Designing a nanobody against an Entamoeba ADF-H domain

The site on this ADF-H domain-containing protein from Entamoeba posed a problem of mixed chemistry. Its helices and strands offered a patch of aliphatic and aromatic side chains, with glutamates close beside them. A binder had to bury that greasy surface while accommodating the neighbouring negative charges.

Target sequence: MVEAAMKVMNSLDCPHGEYIILDYNQNKLVFRERGNGITELKNALHDDQVSFVLLALRLELQGIPDQVRLIFMHWKGPAVKRMVMVKANQFVQQALEILSPNHGQLEVIGKNEFTEAIISEKWKPSAGSHVIN

Starting nanobody: QVQLVETGGGLVQPGGSLKLSCAASGSLSSFKRLGWYRQAPGKQRELVATMLGEALSESEDSVKGRFTISRDNAKNTVYLQMNSLKPEDTAVYYCNAAERLWSDESYWGQGTQVTVSS

In silico complex, binder last:
């Protein structure tokens, strides 16, 4: 399941907006779903969960169209208890290894800025902030 | 060169349980992807269960809730616990290990036969 989803993510023809969600659950990572769309991804993030996401965007960069960028997201649900958040944070490196390669890493703590435009700006290493509020 | 040797196959009745072992000749901790595959006569080899790093394990839908992959790094051994066995589970079971998560390069065992029949 995860292997098939990652094969799509790593392909040259990966669709724009393709995503994978891994949930933290009781000291494990659980593959929950794959899908397509920024709005669909936003709606799939649950307030009571910590999740790790890989999102594919096809962007124009330096005048060259249609370049795939894989963006890692650490979703920190606002209803997650402090103890669960601390335990889940210990899994960031394993999530990064599974959801690799990736071109940028974002912390996502809210959905107000969860738009393609803001995500496309903030994933870059040169961005002033890598937090989605 | 890493060698993988499966053991624990055999004849078991429907509803029974079996635990397969896969002994690795090298350090199991160096492998980022571990898997069990099976091949029934006349069918293609199919993925049964996988483990990615130490945090994520998954079983295919046809065996979900019945089959569980696990590992013991101290013994350099991968396991497949098979519960509630059905005649459809009859196959040769193969252990597979890869040093990199998303590489086509991997090592295969020789397989162990599992037969589920009354």

Residues are numbered sequentially along each chain, not by an antibody scheme. All structures and binding changes came from computational prediction, and none was measured.

At the outset, the nanobody's CDR2 lay across the hydrophobic patch, while CDR1 and CDR3 reached the target's Glu3, Glu97 and Ile98. Each mutant was built on and compared with the best design so far, called the template.

1. With Leu56Val and Glu58Ile in CDR2, the target was predicted to be engaged far worse than by the template. Leu56 had rested against the target's Leu22, Leu29 and Ile98, while Glu58 had lain on its Met1 and Phe31 and hydrogen-bonded to its Val2 backbone. Valine has less reach, and isoleucine has no side-chain group for that bond. The mutant could not be placed reliably on the target, and neither substitution could be blamed alone.

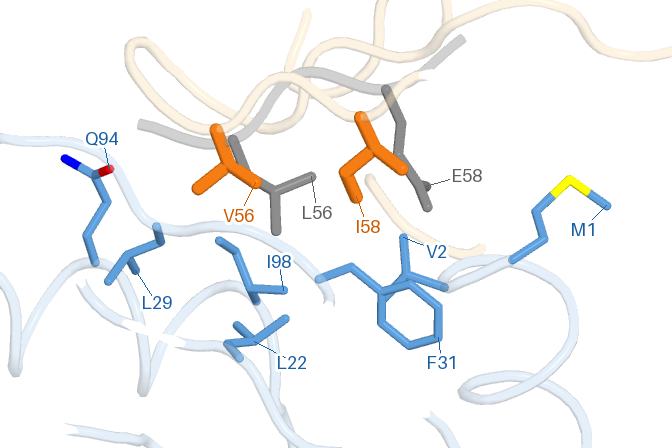
Leu56Val and Glu58Ile near target Met1, Val2, Leu22, Leu29, Phe31 and Ile98, with old side chains gray, new ones orange and target residues blue. In every panel, a dashed line is a polar contact in that particular model; the text counts only contacts that most of the models share.

2. The binder bearing Thr50Ser, in CDR2, was predicted to hold the target better than the template. Threonine had simply leaned against the target's helical Glu3, whereas serine hydrogen-bonded to it, and the binder's framework Leu47 now touched Glu3 too. Shedding the methyl group probably let the hydroxyl turn toward the carboxylate. This mutant became the template.

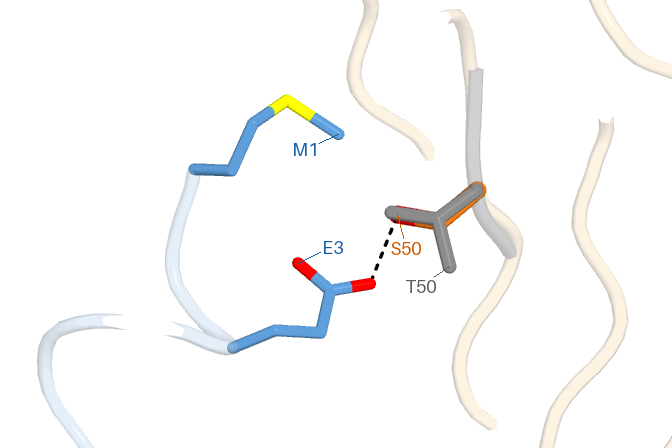
Thr50Ser with target Met1 and Glu3.

3. As a variant of the new template, Ser50Asp was a far weaker binder in the prediction. A hydrogen-bond donor gave way to a carboxylate close to the target's Glu3, and the binder's Leu47 lost contact with that residue. The binder's Arg33 gained a salt bridge to Glu3, but this apparently could not offset the repulsion and the missing bond.

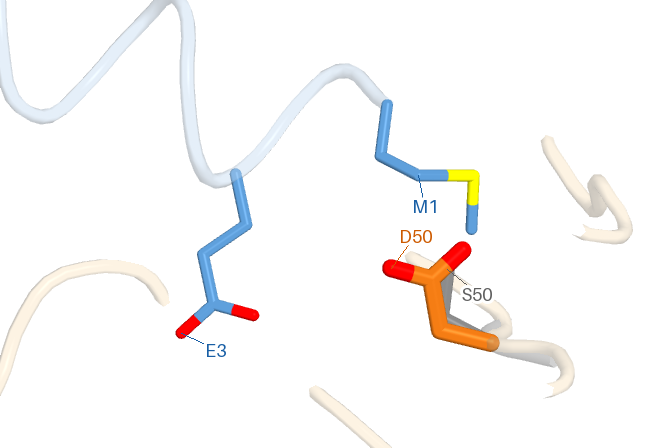
Ser50Asp with target Met1 and Glu3.

4. Owing to Ser50Gly and Leu56Val together, the modelled complex weakened greatly. Glycine removed the hydroxyl that had bonded to the target's Glu3, and valine shortened the side chain lying on its Leu22, Leu29 and Ile98. No dependable binding mode emerged. Leu56Val was shared with mutant 1, which made it a suspect, although it was not tested alone.

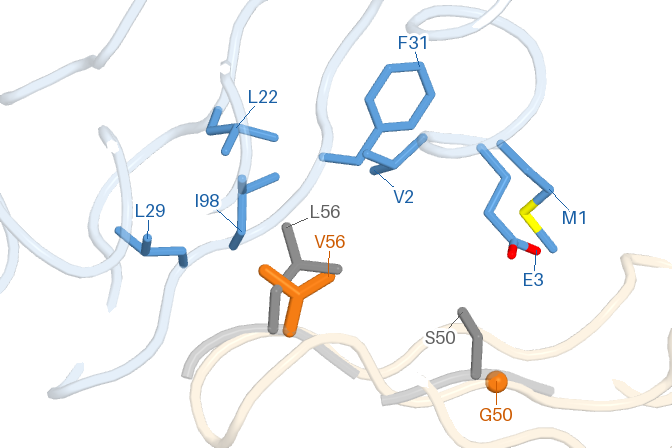
Ser50Gly and Leu56Val with target Met1, Val2, Glu3, Leu22, Leu29 and Ile98.

5. The modelled complex suggested that Leu52Tyr, in CDR2, left binding about the same as the template's. Leucine had touched the target's Val2 and Ile98, while tyrosine kept Val2 and exchanged Ile98 for Glu3. The binder's Ser50 and Leu47 lost their contacts with Glu3, and its Glu58 moved away from that like charge and packed against Val2. Gains and losses seemed to cancel, and the template kept its leucine.

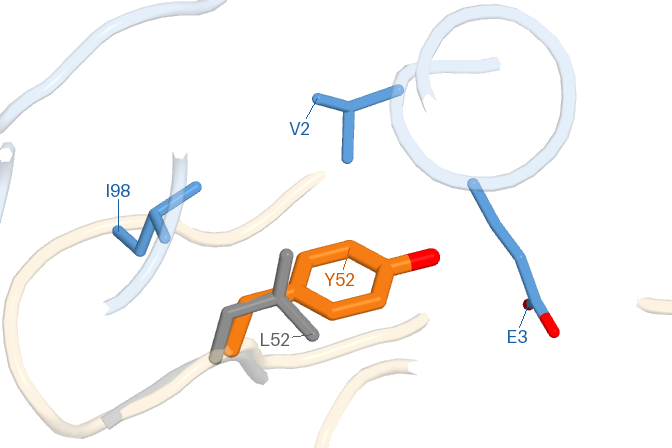
Leu52Tyr with target Val2, Glu3 and Ile98.

6. The binder was modified through Ser50Thr and Leu56Ala, and its predicted affinity fell steeply. Ser50 had bonded to the target's Glu3 and Leu56 had covered its Leu22, Leu29 and Ile98, but this mutant found no convincing position. Because Thr50 restored the original residue, it differed from the starting design only by Leu56Ala. That design had a defined interface, so the likely culprit was alanine's inability to fill the hydrophobic patch.

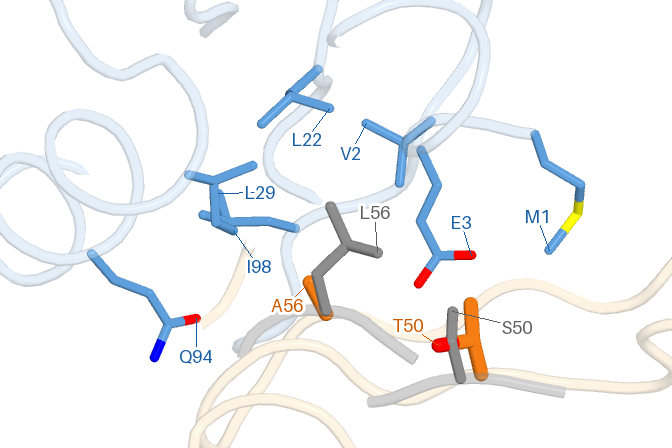
Ser50Thr and Leu56Ala with target Met1, Val2, Glu3, Leu22, Leu29 and Ile98.

7. With Leu28Ile and Lys32Arg in CDR1, the target was predicted to be engaged better than by the template. Binder position 28 made no persistent contact before or after, and arginine preserved lysine's salt bridge to the target's helical Glu97. Elsewhere, the binder's Leu52 gained contact with the target's Glu3, and its Leu56 and Trp102 with the target's Val2. The broader guanidinium group may have suited the carboxylate, or isoleucine may have adjusted the loop, but their contributions could not be separated. Both were carried into the new template.

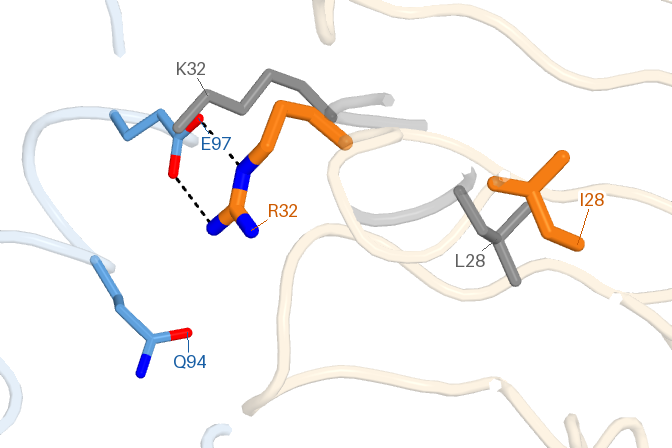
Leu28Ile and Lys32Arg with target Gln94 and Glu97.

8. The binder bearing Leu52Gly was predicted to adhere far worse than the template. Leucine had spanned the target's Val2, Glu3 and Ile98, and without it the model could not settle on a complex. Since tyrosine had been tolerated, the position seemed to need bulk more than one exact shape. Glycine may also have made CDR2 too flexible.

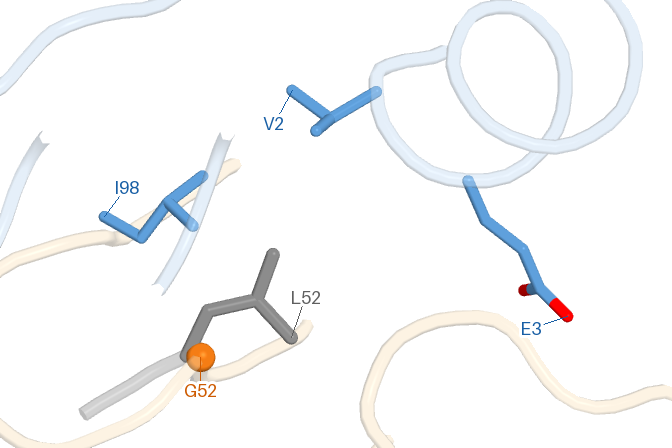
Leu52Gly with target Val2, Glu3 and Ile98.

9. As a variant of the template, Arg32Tyr was computed to be a much weaker binder. The salt bridge to the target's Glu97 disappeared, the tyrosine found no lasting partner, and the binder's Leu101 also lost touch with Glu97. Lysine and arginine had both made that bridge, so positive charge was probably what secured this edge of the interface.

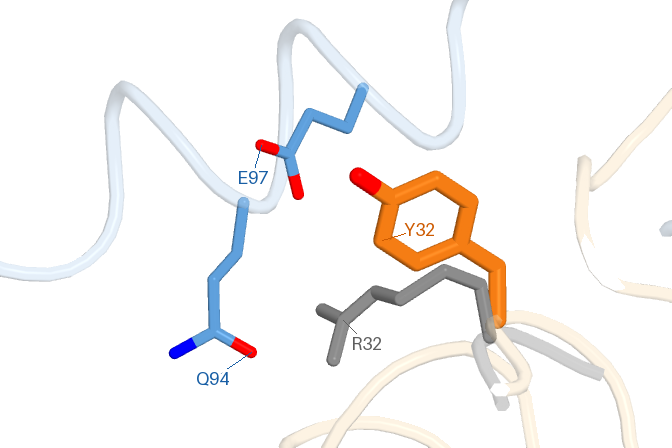
Arg32Tyr with target Gln94 and Glu97.

10. Owing to Ala55Gln, in CDR2, the predicted complex became much weaker. Alanine had nestled against the target's Leu29 and Phe91, its backbone hydrogen-bonded to the Leu29 backbone and to Gln94. Glutamine touched the target's Phe91 and Gln94 but made neither bond. The binder's Glu54 also lost its backbone bond to Gln94, and its Leu52 came off the target's Ile98. The longer side chain probably held the loop too far from the target's strand for the backbones to pair.

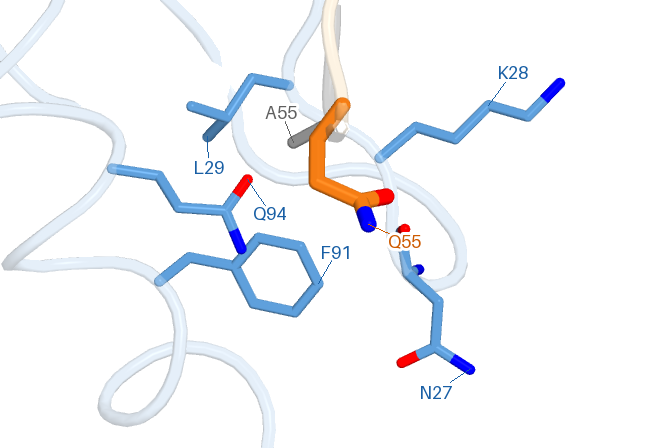
Ala55Gln with target Lys28, Leu29, Phe91 and Gln94.

11. The modelled complex suggested that Ser50Arg with Glu54Leu, both in CDR2, loosened binding greatly relative to the template. Arginine replaced serine's hydrogen bond with a salt bridge to the target's Glu3, but the binder's Leu47 lost Glu3 and its Leu52 lost both Glu3 and Ile98. Leu54 only grazed the target's Gln94, where Glu54 had made a backbone hydrogen bond. Crowding by arginine or a shift of the loop at leucine could have been responsible. In either case, the new salt bridge did not rescue the pair.

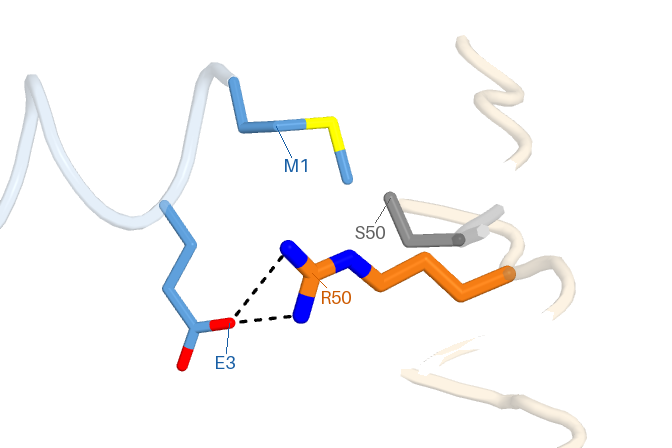
Ser50Arg with target Met1 and Glu3.

12. The binder was modified through Leu101Val, in CDR3, and its predicted affinity rose. Leucine had touched the target's Glu97 and Ile98, whereas valine touched only Glu97. The binder's Ala55 gained contact with the target's Lys28, but its Leu52 lost Val2 and Glu3, and its Trp102 lost Val2. The smaller side chain may have let the loops seat differently, though the contacts did not clearly explain the gain. This mutant became the template.

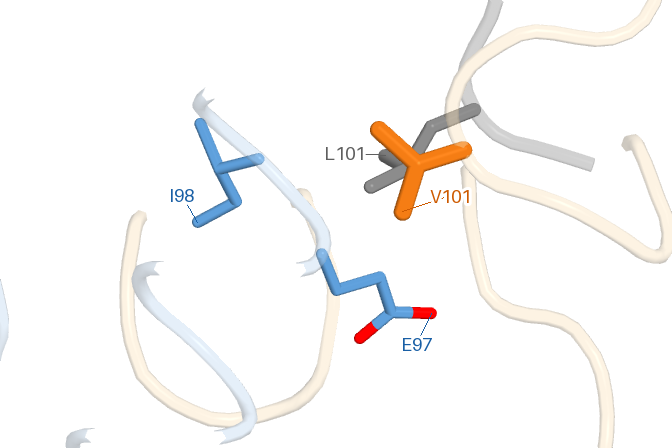
Leu101Val with target Glu97 and Ile98.

13. With Arg32Trp and Glu54Tyr in place, the target was predicted to be engaged far worse than by the template. Tryptophan lay against the target's Gln94 and Glu97 but could not reproduce arginine's salt bridge. Tyr54 retained the backbone bond to Gln94, while the binder's framework Glu60 lost contact with the target's Met1. Loss of charge at position 32 would agree with mutant 9, although a cost from Tyr54 could not be excluded.

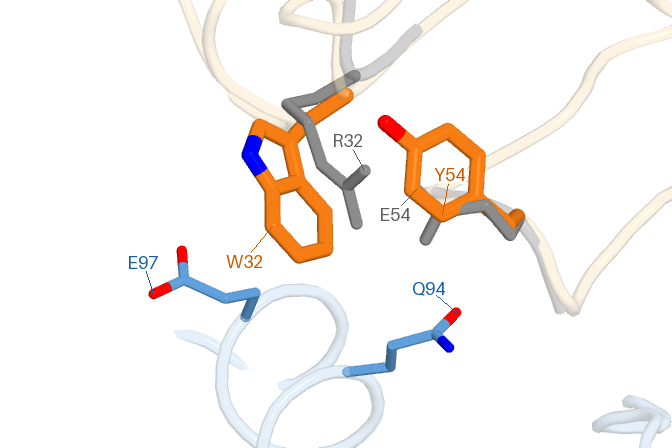
Arg32Trp and Glu54Tyr with target Gln94 and Glu97.

14. The binder bearing Ser50Asp, this time on the updated template, was predicted to hold the target less well. Aspartate touched the target's Met1 but again exchanged the hydrogen bond to Glu3 for a close like charge. Packing on the target's Val2 passed from the binder's Leu56 to its Glu58. The penalty was milder than in mutant 3, but its recurrence supported repulsion as a cause.

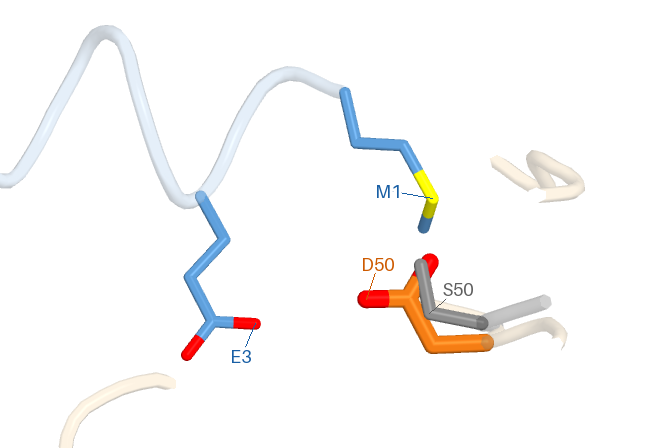
Ser50Asp with target Met1 and Glu3.

15. As a variant of the template, Glu58Phe was a far weaker binder in the model. Glutamate had packed against the target's Met1 and Phe31 and hydrogen-bonded to the Val2 backbone, despite lying near the negatively charged Glu3. Phenylalanine merely rested on Val2, and the binder's Leu47 lost both Met1 and Glu3. The glutamate's bond and fit were apparently worth more than relief from the like charge.

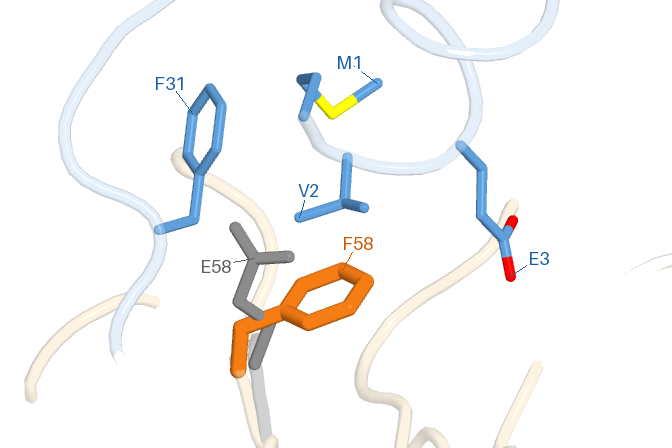
Glu58Phe with target Met1, Val2, Glu3 and Phe31.

The best design overall was mutant 12, which carried Leu28Ile, Lys32Arg, Thr50Ser and Leu101Val. Its interface was modelled with confidence, and it was predicted to bind far better than the starting nanobody.

Final sequence: QVQLVETGGGLVQPGGSLKLSCAASGSISSFRRLGWYRQAPGKQRELVASMLGEALSESEDSVKGRFTISRDNAKNTVYLQMNSLKPEDTAVYYCNAAERVWSDESYWGQGTQVTVSS

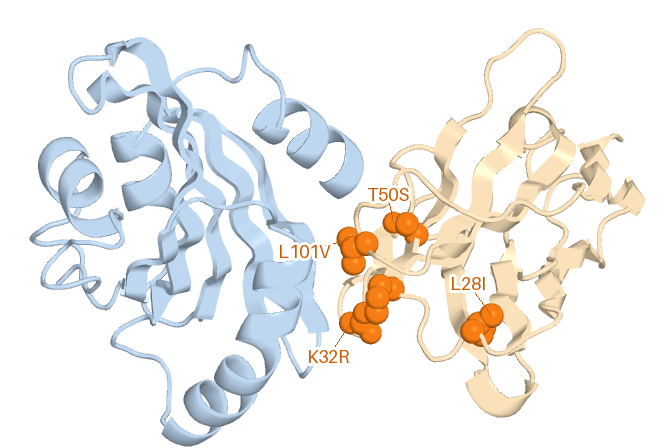
The whole final complex, with the target pale blue, the binder pale orange and side chains that differ from the start as orange spheres.

The predictions favored a closely fitted CDR2 over the target's hydrophobic patch. Leucine at binder position 56 covered the target's Val2, Leu22, Leu29 and Ile98, and a small alanine at 55 allowed backbone pairing with its Leu29. Position 52 needed a substantial side chain, either leucine or tyrosine. In CDR3, valine was preferred to leucine at 101, beside Trp102, which was never varied but packed on the target's Glu3, Met6, Ile98 and Ser100 and bonded to the Ile98 backbone.

Around that core, the predictions favored specific polar partners: a positive residue at binder position 32 for the target's Glu97, a small hydroxyl at 50 for its Glu3, and glutamate at 58 for its Val2 backbone. They argued against an acid at 50, aromatics at 32, a long side chain at 55, glycine at 52, shortening Leu56, and trading the hydrogen bond at 58 for hydrophobic bulk.